# Tuning a minibinder against a DUF559 domain

The target is a DUF559 domain-containing protein from Mesorhizobium sp.: MDLHIYPQHPVGKYRLDFAIPDKRIAIELDGHEYHKTKYQRTNDAKRDRWLYGQGWTVLRFTGTEIHQDLDRCLDEICTLVGVGRLNRPQK

The starting design is a 63-residue minibinder: RPPPDDREFEVEINGRTVRFSARSRREARRKAALLARLRERIGGRLVLVRFDADGNPRVRALR

Modelled complex:
């Protein structure tokens, strides 16, 4: 199965850092990890809710996570793209 | 066309040049690192779709 990943992909009025439209997965890397304003938090929340209403699953990671815990971030992404969902209890 | 505050960066990962629109070079590197590691986990099934300067899609597999 080929997965097409689109950097900077437009959906509605938003641009997703990465999109996998065939699975409706959005991957967002939060560039404001330490200094998000209330305005930025509100905009992110509106964006995520709108995407959810359009059938998208949004995975949002901080820069710290990508830098220090990249394997876990990749595990979450691979779980969603590999089988769509896994029937396994959370640990 | 990128948003007003975004710039385009070329980032080299594993000998490949990957171009990203980001707010900083650090952010572009993080995006590129994520993509490179995802390719390692998924293999040749991950196809990167890029848009050139004219807005046309350009697709190539990540290796």
């Amino acid at each position: 199965m080929d997965l097409h990943i689109y950097p900077q992909h437009p959906v509605g009025k938003y641009r997703l850092d990465f999109a996998i439209p065939d699975k409706r997965i959005a991957i967002e890397l939060d560039g404001h990890e330490y200094h998000k304003t209330k305005y930025q938090r509100t905009n992110d929340a509106k964006r995520d809710r709108w995407l959810y209403g359009q059938g998208w699953t949004v995975l949002r990671f901080t820069g710290t996570e990508i830098h220090q815990d990249l394997d876990r971030c990749l595990d979450e992404i691979c779980t969603l793209v590999g089988v769509g969902r896994l029937n396994r209890p959370q640990k | 066309r990128p948003p007003p505050d975004d710039r385009e960066f070329e980032v080299e990962i594993n000998g490949r040049t990957v171009r990203f629109s980001a707010r900083s070079r650090r952010e572009a590197r993080r995006k590129a690192a994520l993509l490179a590691r995802l390719r390692e986990r998924i293999g040749g099934r991950l196809v990167l779709v890029r848009f050139d300067a004219d807005g046309n899609p350009r697709v190539r597999a990540l290796r």

The site combines a hydrophobic patch, including the target's Ile5, Phe18, Leu29, Ile66, Leu70 and Leu74, with the acidic Asp17, Asp71 and Asp75. The binder lays its first helix across it, with a strand and loops alongside. Nothing is measured in a lab: all structures and outcomes come from computer prediction. Each step mutates the running best and is compared with it.

## Step 1: R25F and A33L

The model makes this variant far more likely to bind, and it becomes the running best. Both mutations sit in the binder's helix. Position 25 has no steady contact before or after, but Leu33 reaches the target's Leu70, which the small alanine did not. The pose also shifts: binder Arg30 and Arg39 gain hydrogen bonds to the backbones of target Gly63 and Ile5, while binder Arg45 loses its backbone bond to target Leu3. Added hydrophobic packing plausibly helps, though neither mutation is tested alone.

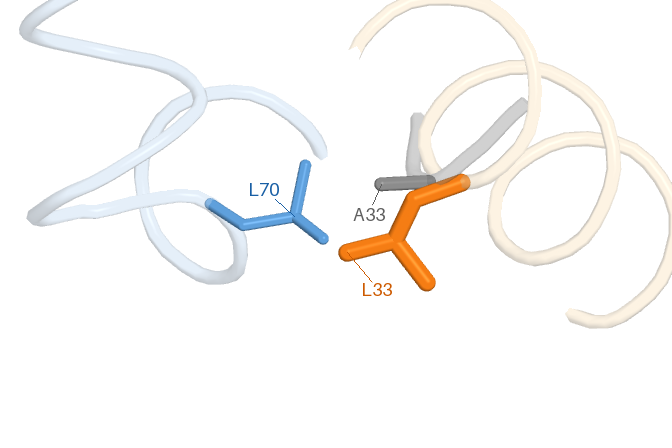
A33L beside the target's Leu70, with the old side chain gray, the new one orange and target residues blue. These views use one predicted model apiece and draw its polar contacts as dashes; the discussion ignores those that don't recur across predictions.

## Step 2: S21D and R30K

Predicted binding is about the same, so neither mutation is kept. On the binder's strand, Asp21 touches the target's Gln8 without the serine's hydrogen bond. In the helix, Lys30 loses target His67 but keeps the backbone bond to Gly63 and the packing on Gly63 and Ile66, so lysine seems an adequate substitute.

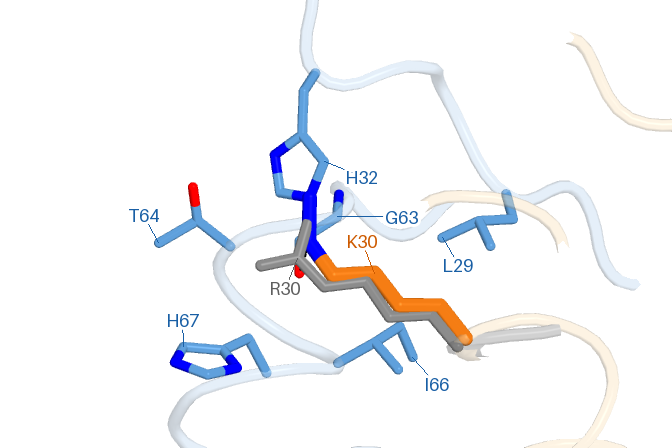
R30K near the target's Gly63, Ile66 and His67.

## Step 3: F20Y and G44M

This pair is predicted to bind far worse and is dropped. The binder's Phe20 lay against target Gln8, while Gly44, in the loop after the helix, had no steady contact. The variant cannot be placed reliably, so causes are guesses: the added hydroxyl may fit poorly, or the loop may need glycine's flexibility.

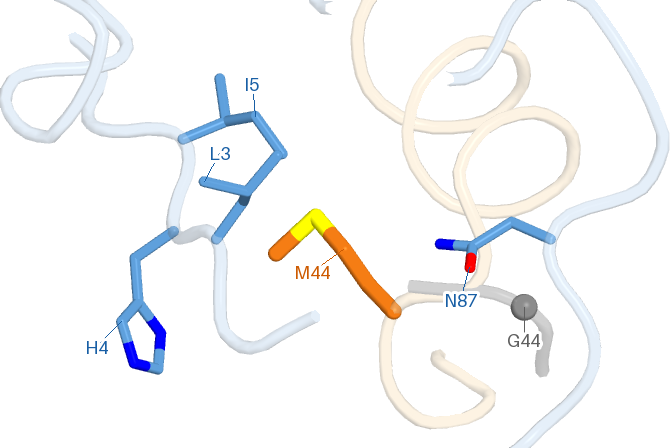
G44M laid onto the earlier design's pose, near the target's Leu3, His4 and Ile5.

## Step 4: R23F and L35K

By the model, binding becomes far less likely, and the running best stands. Binder Arg23 had hydrogen-bonded to target His32, and Leu35 had rested on the target's Ile5, Pro7 and Phe18. No trustworthy pose emerges. Burying lysine's charge among those nonpolar groups is probably costly, although Phe23 may share the blame.

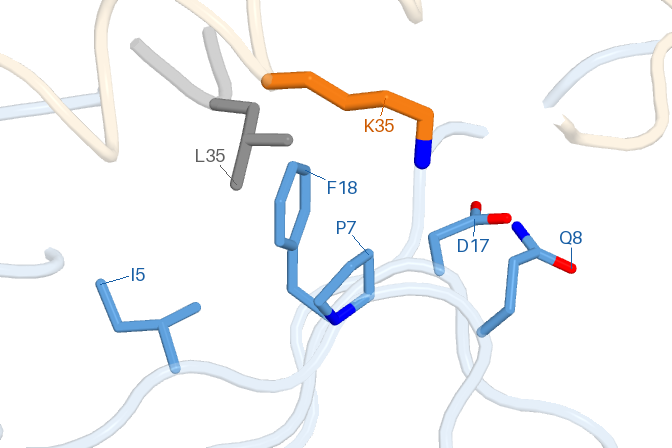
L35K beside the target's Ile5, Pro7 and Phe18.

## Step 5: F20L and R30Y

The prediction hardly moves, and the pair is left behind. Binder Leu20 touches the target's Phe18 instead of Gln8. Tyr30 still covers target Gly63, Ile66 and His67 but forms no backbone hydrogen bond, suggesting that packing matters more here than charge.

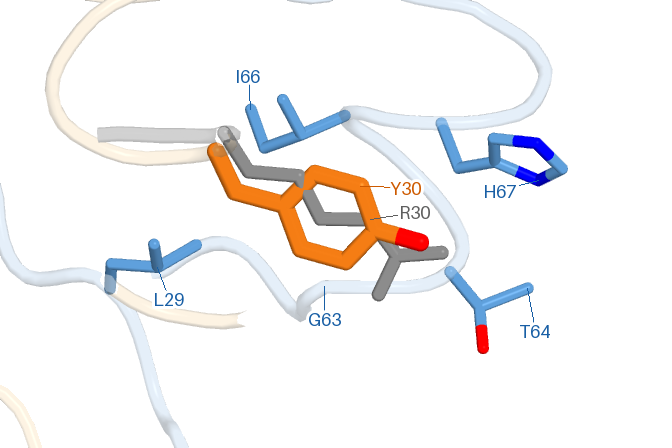
R30Y against the target's Gly63, Ile66 and His67.

## Step 6: E27T and L34A

Far worse binding is predicted, so both are discarded. Binder position 27 only grazes the target with either side chain. Leu34, however, sat against target Phe18 and Ile66, and alanine scarcely reaches them, probably leaving a hollow at the center of the interface. The salt bridge from binder Arg41 to target Asp71 also disappears.

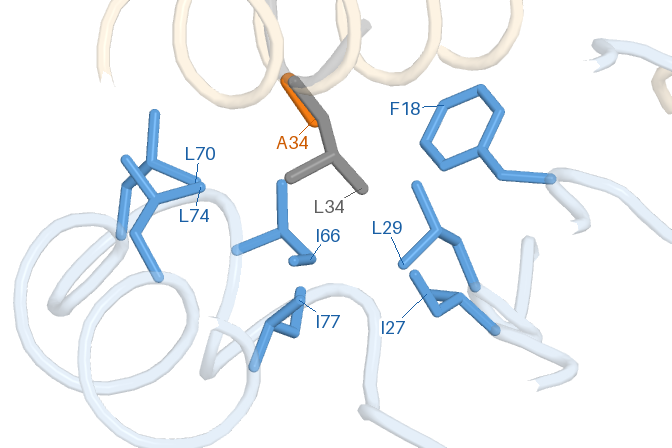
L34A amid the target's Phe18, Leu29, Ile66, Leu70 and Leu74.

## Step 7: F20Y and L34R

This variant is far less likely to bind, by the model, and is set aside. With no dependable pose, its contacts are unknown. Arginine would bring a charge to where binder Leu34 met target Phe18 and Ile66, a poor chemical match. Yet F20Y also appeared in step 3, so it could be responsible too.

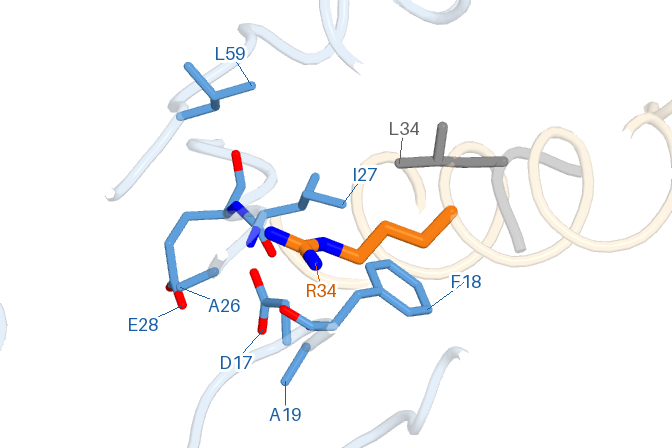
L34R laid onto the earlier design's pose, near the target's Asp17, Phe18 and Ile27.

## Step 8: K31R and I42Q

Predicted binding falls sharply, and neither mutation survives. Binder Lys31 had paired with target Asp17 while lying across Phe18 and Leu29, and binder Ile42 had covered target Leu3 and Ile5. The model finds no convincing arrangement for the variant. Polar glutamine may suit that greasy spot badly, and arginine's broader tip may also interfere.

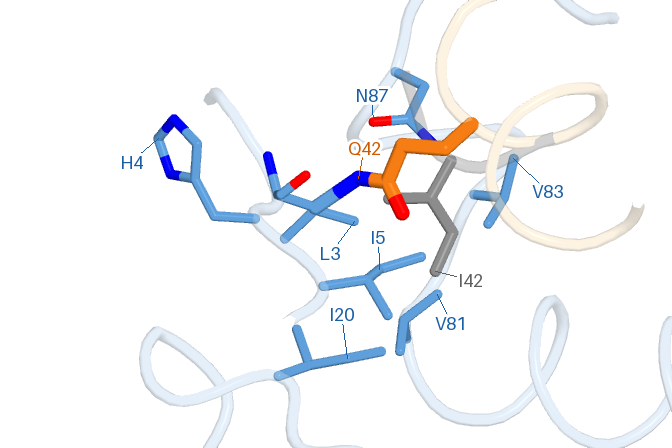
I42Q near the target's Leu3, Ile5 and Ile20.

## Step 9: R23M and G44L

The design is predicted to bind far worse and is not kept. Binder Met23 touches target His32 without the former hydrogen bond. Leu44 newly reaches target Leu3 and Ile5, but the pose shifts, and binder Leu38 and Arg39 lose their hold on Ile5. The new contacts may simply displace more useful ones.

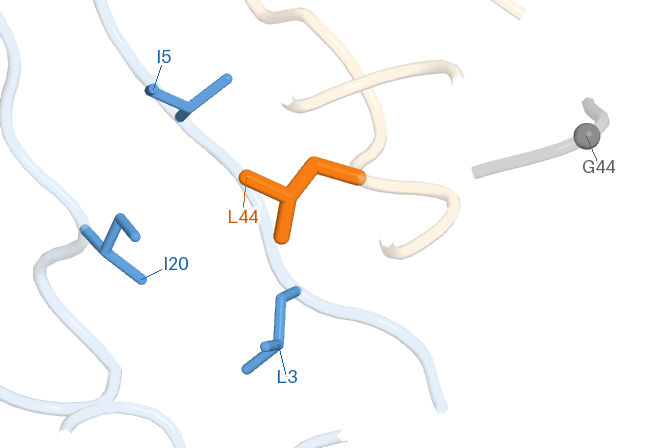
G44L by the target's Leu3, Ile5 and Ile20, with the old binder laid onto the new pose.

## Step 10: R23S and E27H

The model predicts better binding, and this becomes the running best. Binder Ser23 gives up the hydrogen bond to target His32, so that bond is evidently dispensable. Where Glu27 only brushed target Leu29, His27 hydrogen-bonds to its backbone and rests on Asp30 and Gly31. Replacing an acid near the target's Asp30 may also ease repulsion. Binder Lys31 gains packing on target Asp17, while Ser21 loses its bond to target Gln8.

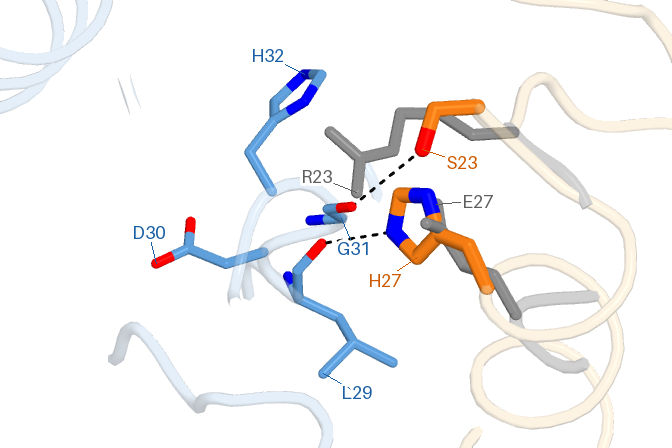
E27H and R23S along the target's Leu29, Asp30, Gly31 and His32.

## Step 11: H27A and G44T

Binding is now less likely, by the model, so the running best stays. Binder Ala27 loses all of the histidine's steady contacts, and Lys31 loses its packing on target Asp17. Like the glycine before it, Thr44 has no lasting contact. This supports a role for His27, though the loop mutation could contribute.

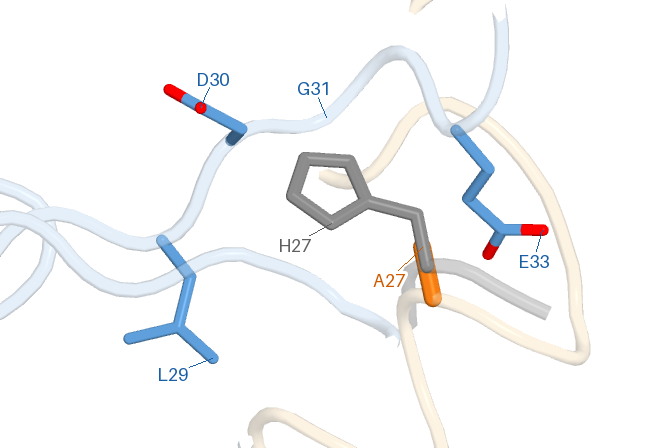
H27A opposite the target's Leu29, Asp30 and Gly31.

## Step 12: P2G and K31R

These mutations are predicted to bind worse and are dropped. Binder Gly2 loses the proline's contact with target Arg15. Arg31 keeps the salt bridge to target Asp17 and bonds to the Leu29 backbone, while binder His27 loses its own bond there and its packing on Asp30. The two binder side chains appear to compete for one site.

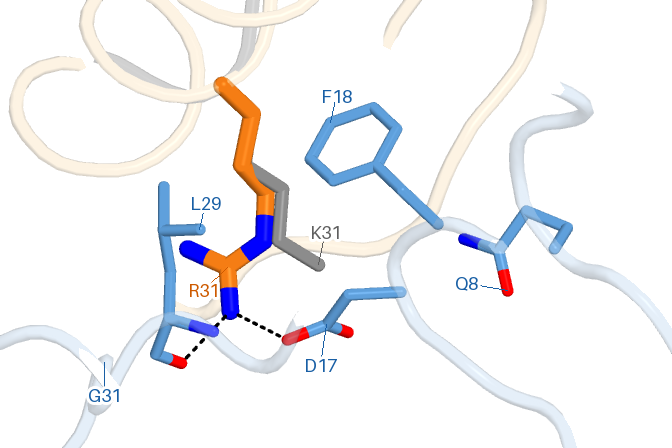
K31R among the target's Asp17, Phe18 and Leu29.

## Step 13: R19N and R30L

Predicted binding is essentially unchanged, and the running best is retained. Binder position 19 only skims target Gln8 either way. Leu30 gives up a salt bridge to target Glu33 and the bond to Gly63, yet still covers Gly63, Ile66 and His67. Again, covering that surface seems sufficient.

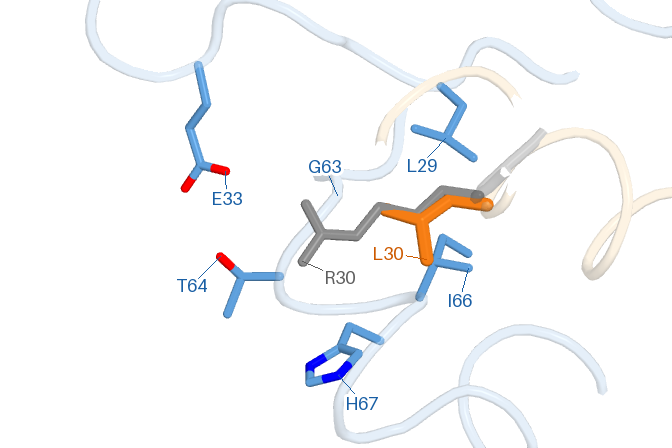
R30L near the target's Glu33, Gly63, Ile66 and His67.

## Step 14: V18Q and K31R

The model rates binding far less likely, and the pair is rejected. Arg31 again displaces binder His27 from the target's Leu29 backbone. On the binder's strand, Val18 had packed against target Pro7, which Gln18 hardly reaches. The drop exceeds that of step 12, hinting that this small nonpolar contact, or valine's preference for strands, matters.

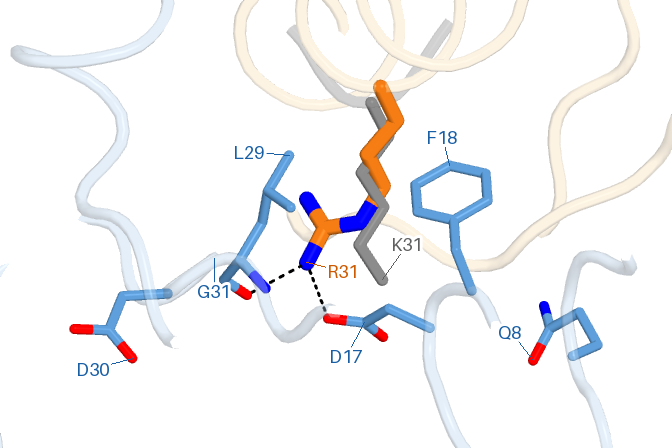
K31R beside the target's Asp17, Phe18, Leu29 and Asp30.

## Step 15: R1N and L46P

This variant is predicted to bind better and takes over as the running best. Neither binder loop position touches the target steadily, before or after, so contacts do not explain the gain. Proline might stiffen the loop, but that is conjecture.

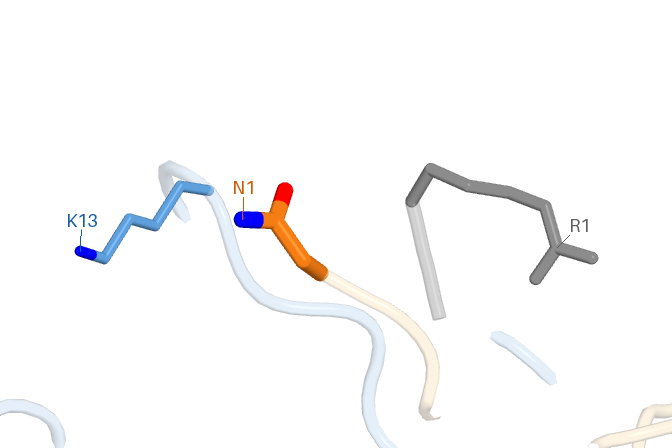
R1N with the target's Lys13.

## Step 16: L35Y and R39K

The model sees no real difference, and neither is adopted. Binder Tyr35 covers target Ile5, Pro7 and Phe18 just as leucine did, so an aromatic ring apparently fits. Lys39 loses the hydrogen bond to the target's Ile5 backbone, and binder Arg41 gains contact with target Cys78, with little net effect.

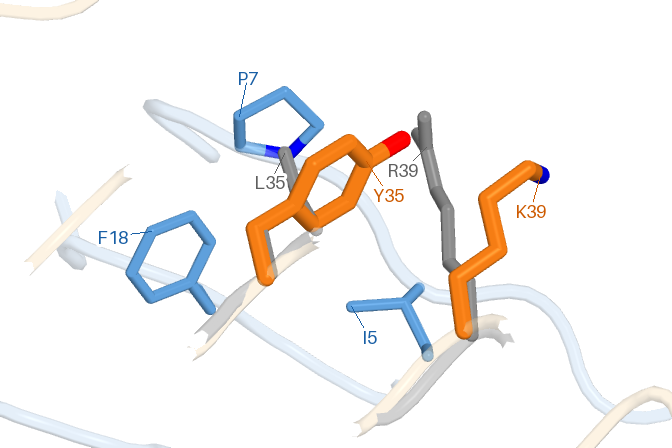
L35Y and R39K by the target's Ile5, Pro7 and Phe18.

## Step 17: R39A and R41H

Worse binding is predicted, leaving the running best in place. Binder Ala39 barely reaches target Ile5. His41 keeps target Leu74 and adds Cys78, Arg85 and Leu86, but forfeits the salt bridges to Asp71 and Asp75. Binder Arg37 also slips off target Leu70. Since step 16 tolerated losing Arg39's bond, the missing salt bridges are the likelier cause.

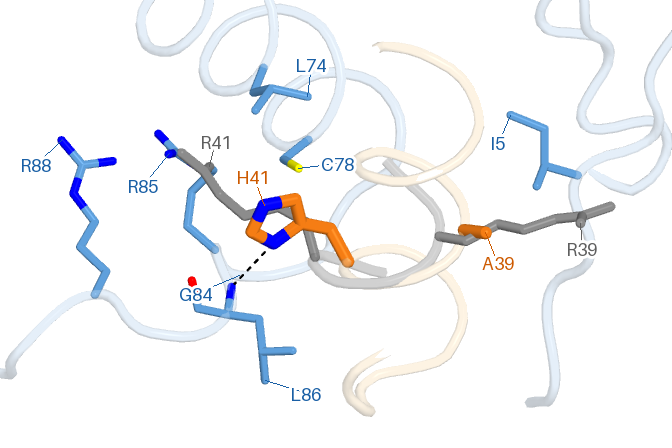
R41H and R39A near the target's Ile5, Leu74, Cys78, Arg85 and Leu86.

## Step 18: I42L and G43A

Predicted binding holds level, so the pair is not carried forward. Binder Leu42 covers target Leu3 and Ile5 as isoleucine did, and position 43 still has no steady contact. Binder Ser21 regains its bond to target Gln8 without evident benefit.

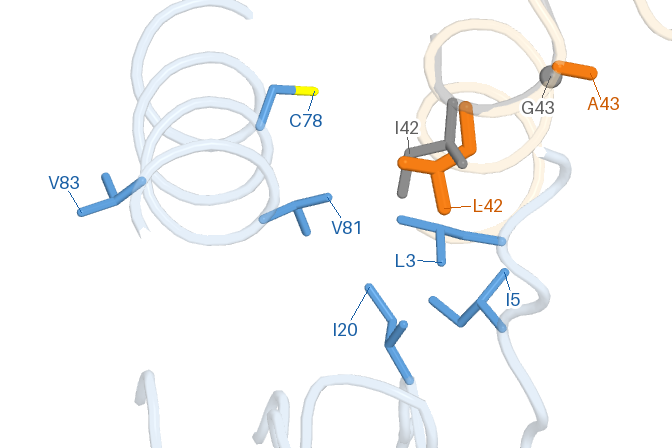
I42L and G43A near the target's Leu3, Ile5 and Ile20.

## The final design

The best design overall comes from step 15 and carries R1N, R23S, R25F, E27H, A33L and L46P: NPPPDDREFEVEINGRTVRFSASSFRHARRKALLLARLRERIGGRPVLVRFDADGNPRVRALR

It is predicted to bind far better than the start, with a confidently modelled interface.

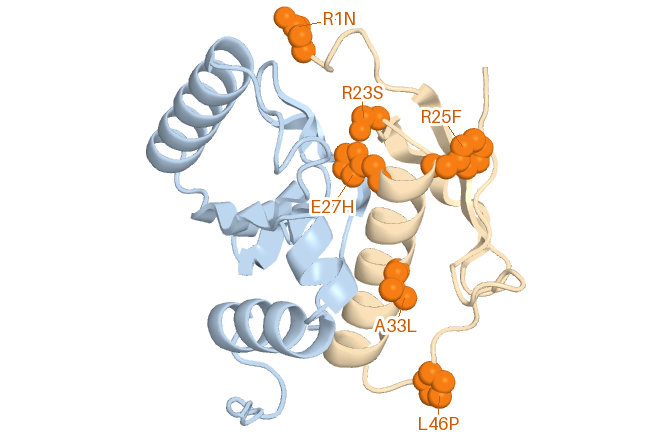
The final complex, with the target pale blue, the binder pale orange and side chains that differ from the start as orange spheres.

## What this target wants

The predictions favor a helix with a continuous hydrophobic face. Binder Leu33 meets target Leu70, Leu34 meets Phe18 and Ile66, and Leu38 meets Ile5, Leu74 and Ile77. Leucine or tyrosine serves at binder position 35, and isoleucine or leucine at 42. Position 30 accepts varied side chains large enough to cover target Gly63 and Ile66, while Val18 on the binder's strand rests on target Pro7.

Around that core, the model favors binder His27 at the target's Leu29 backbone, Lys31 at Asp17, and Arg41 at Asp71 and Asp75.

Because mutations come in pairs, individual blame remains an inference. Still, the predictions argue against shrinking or charging binder position 34, making 18 or 42 polar, or charging 35. Every variant with arginine at 31, tyrosine at 20 or a replacement for Gly44 is also predicted to bind worse.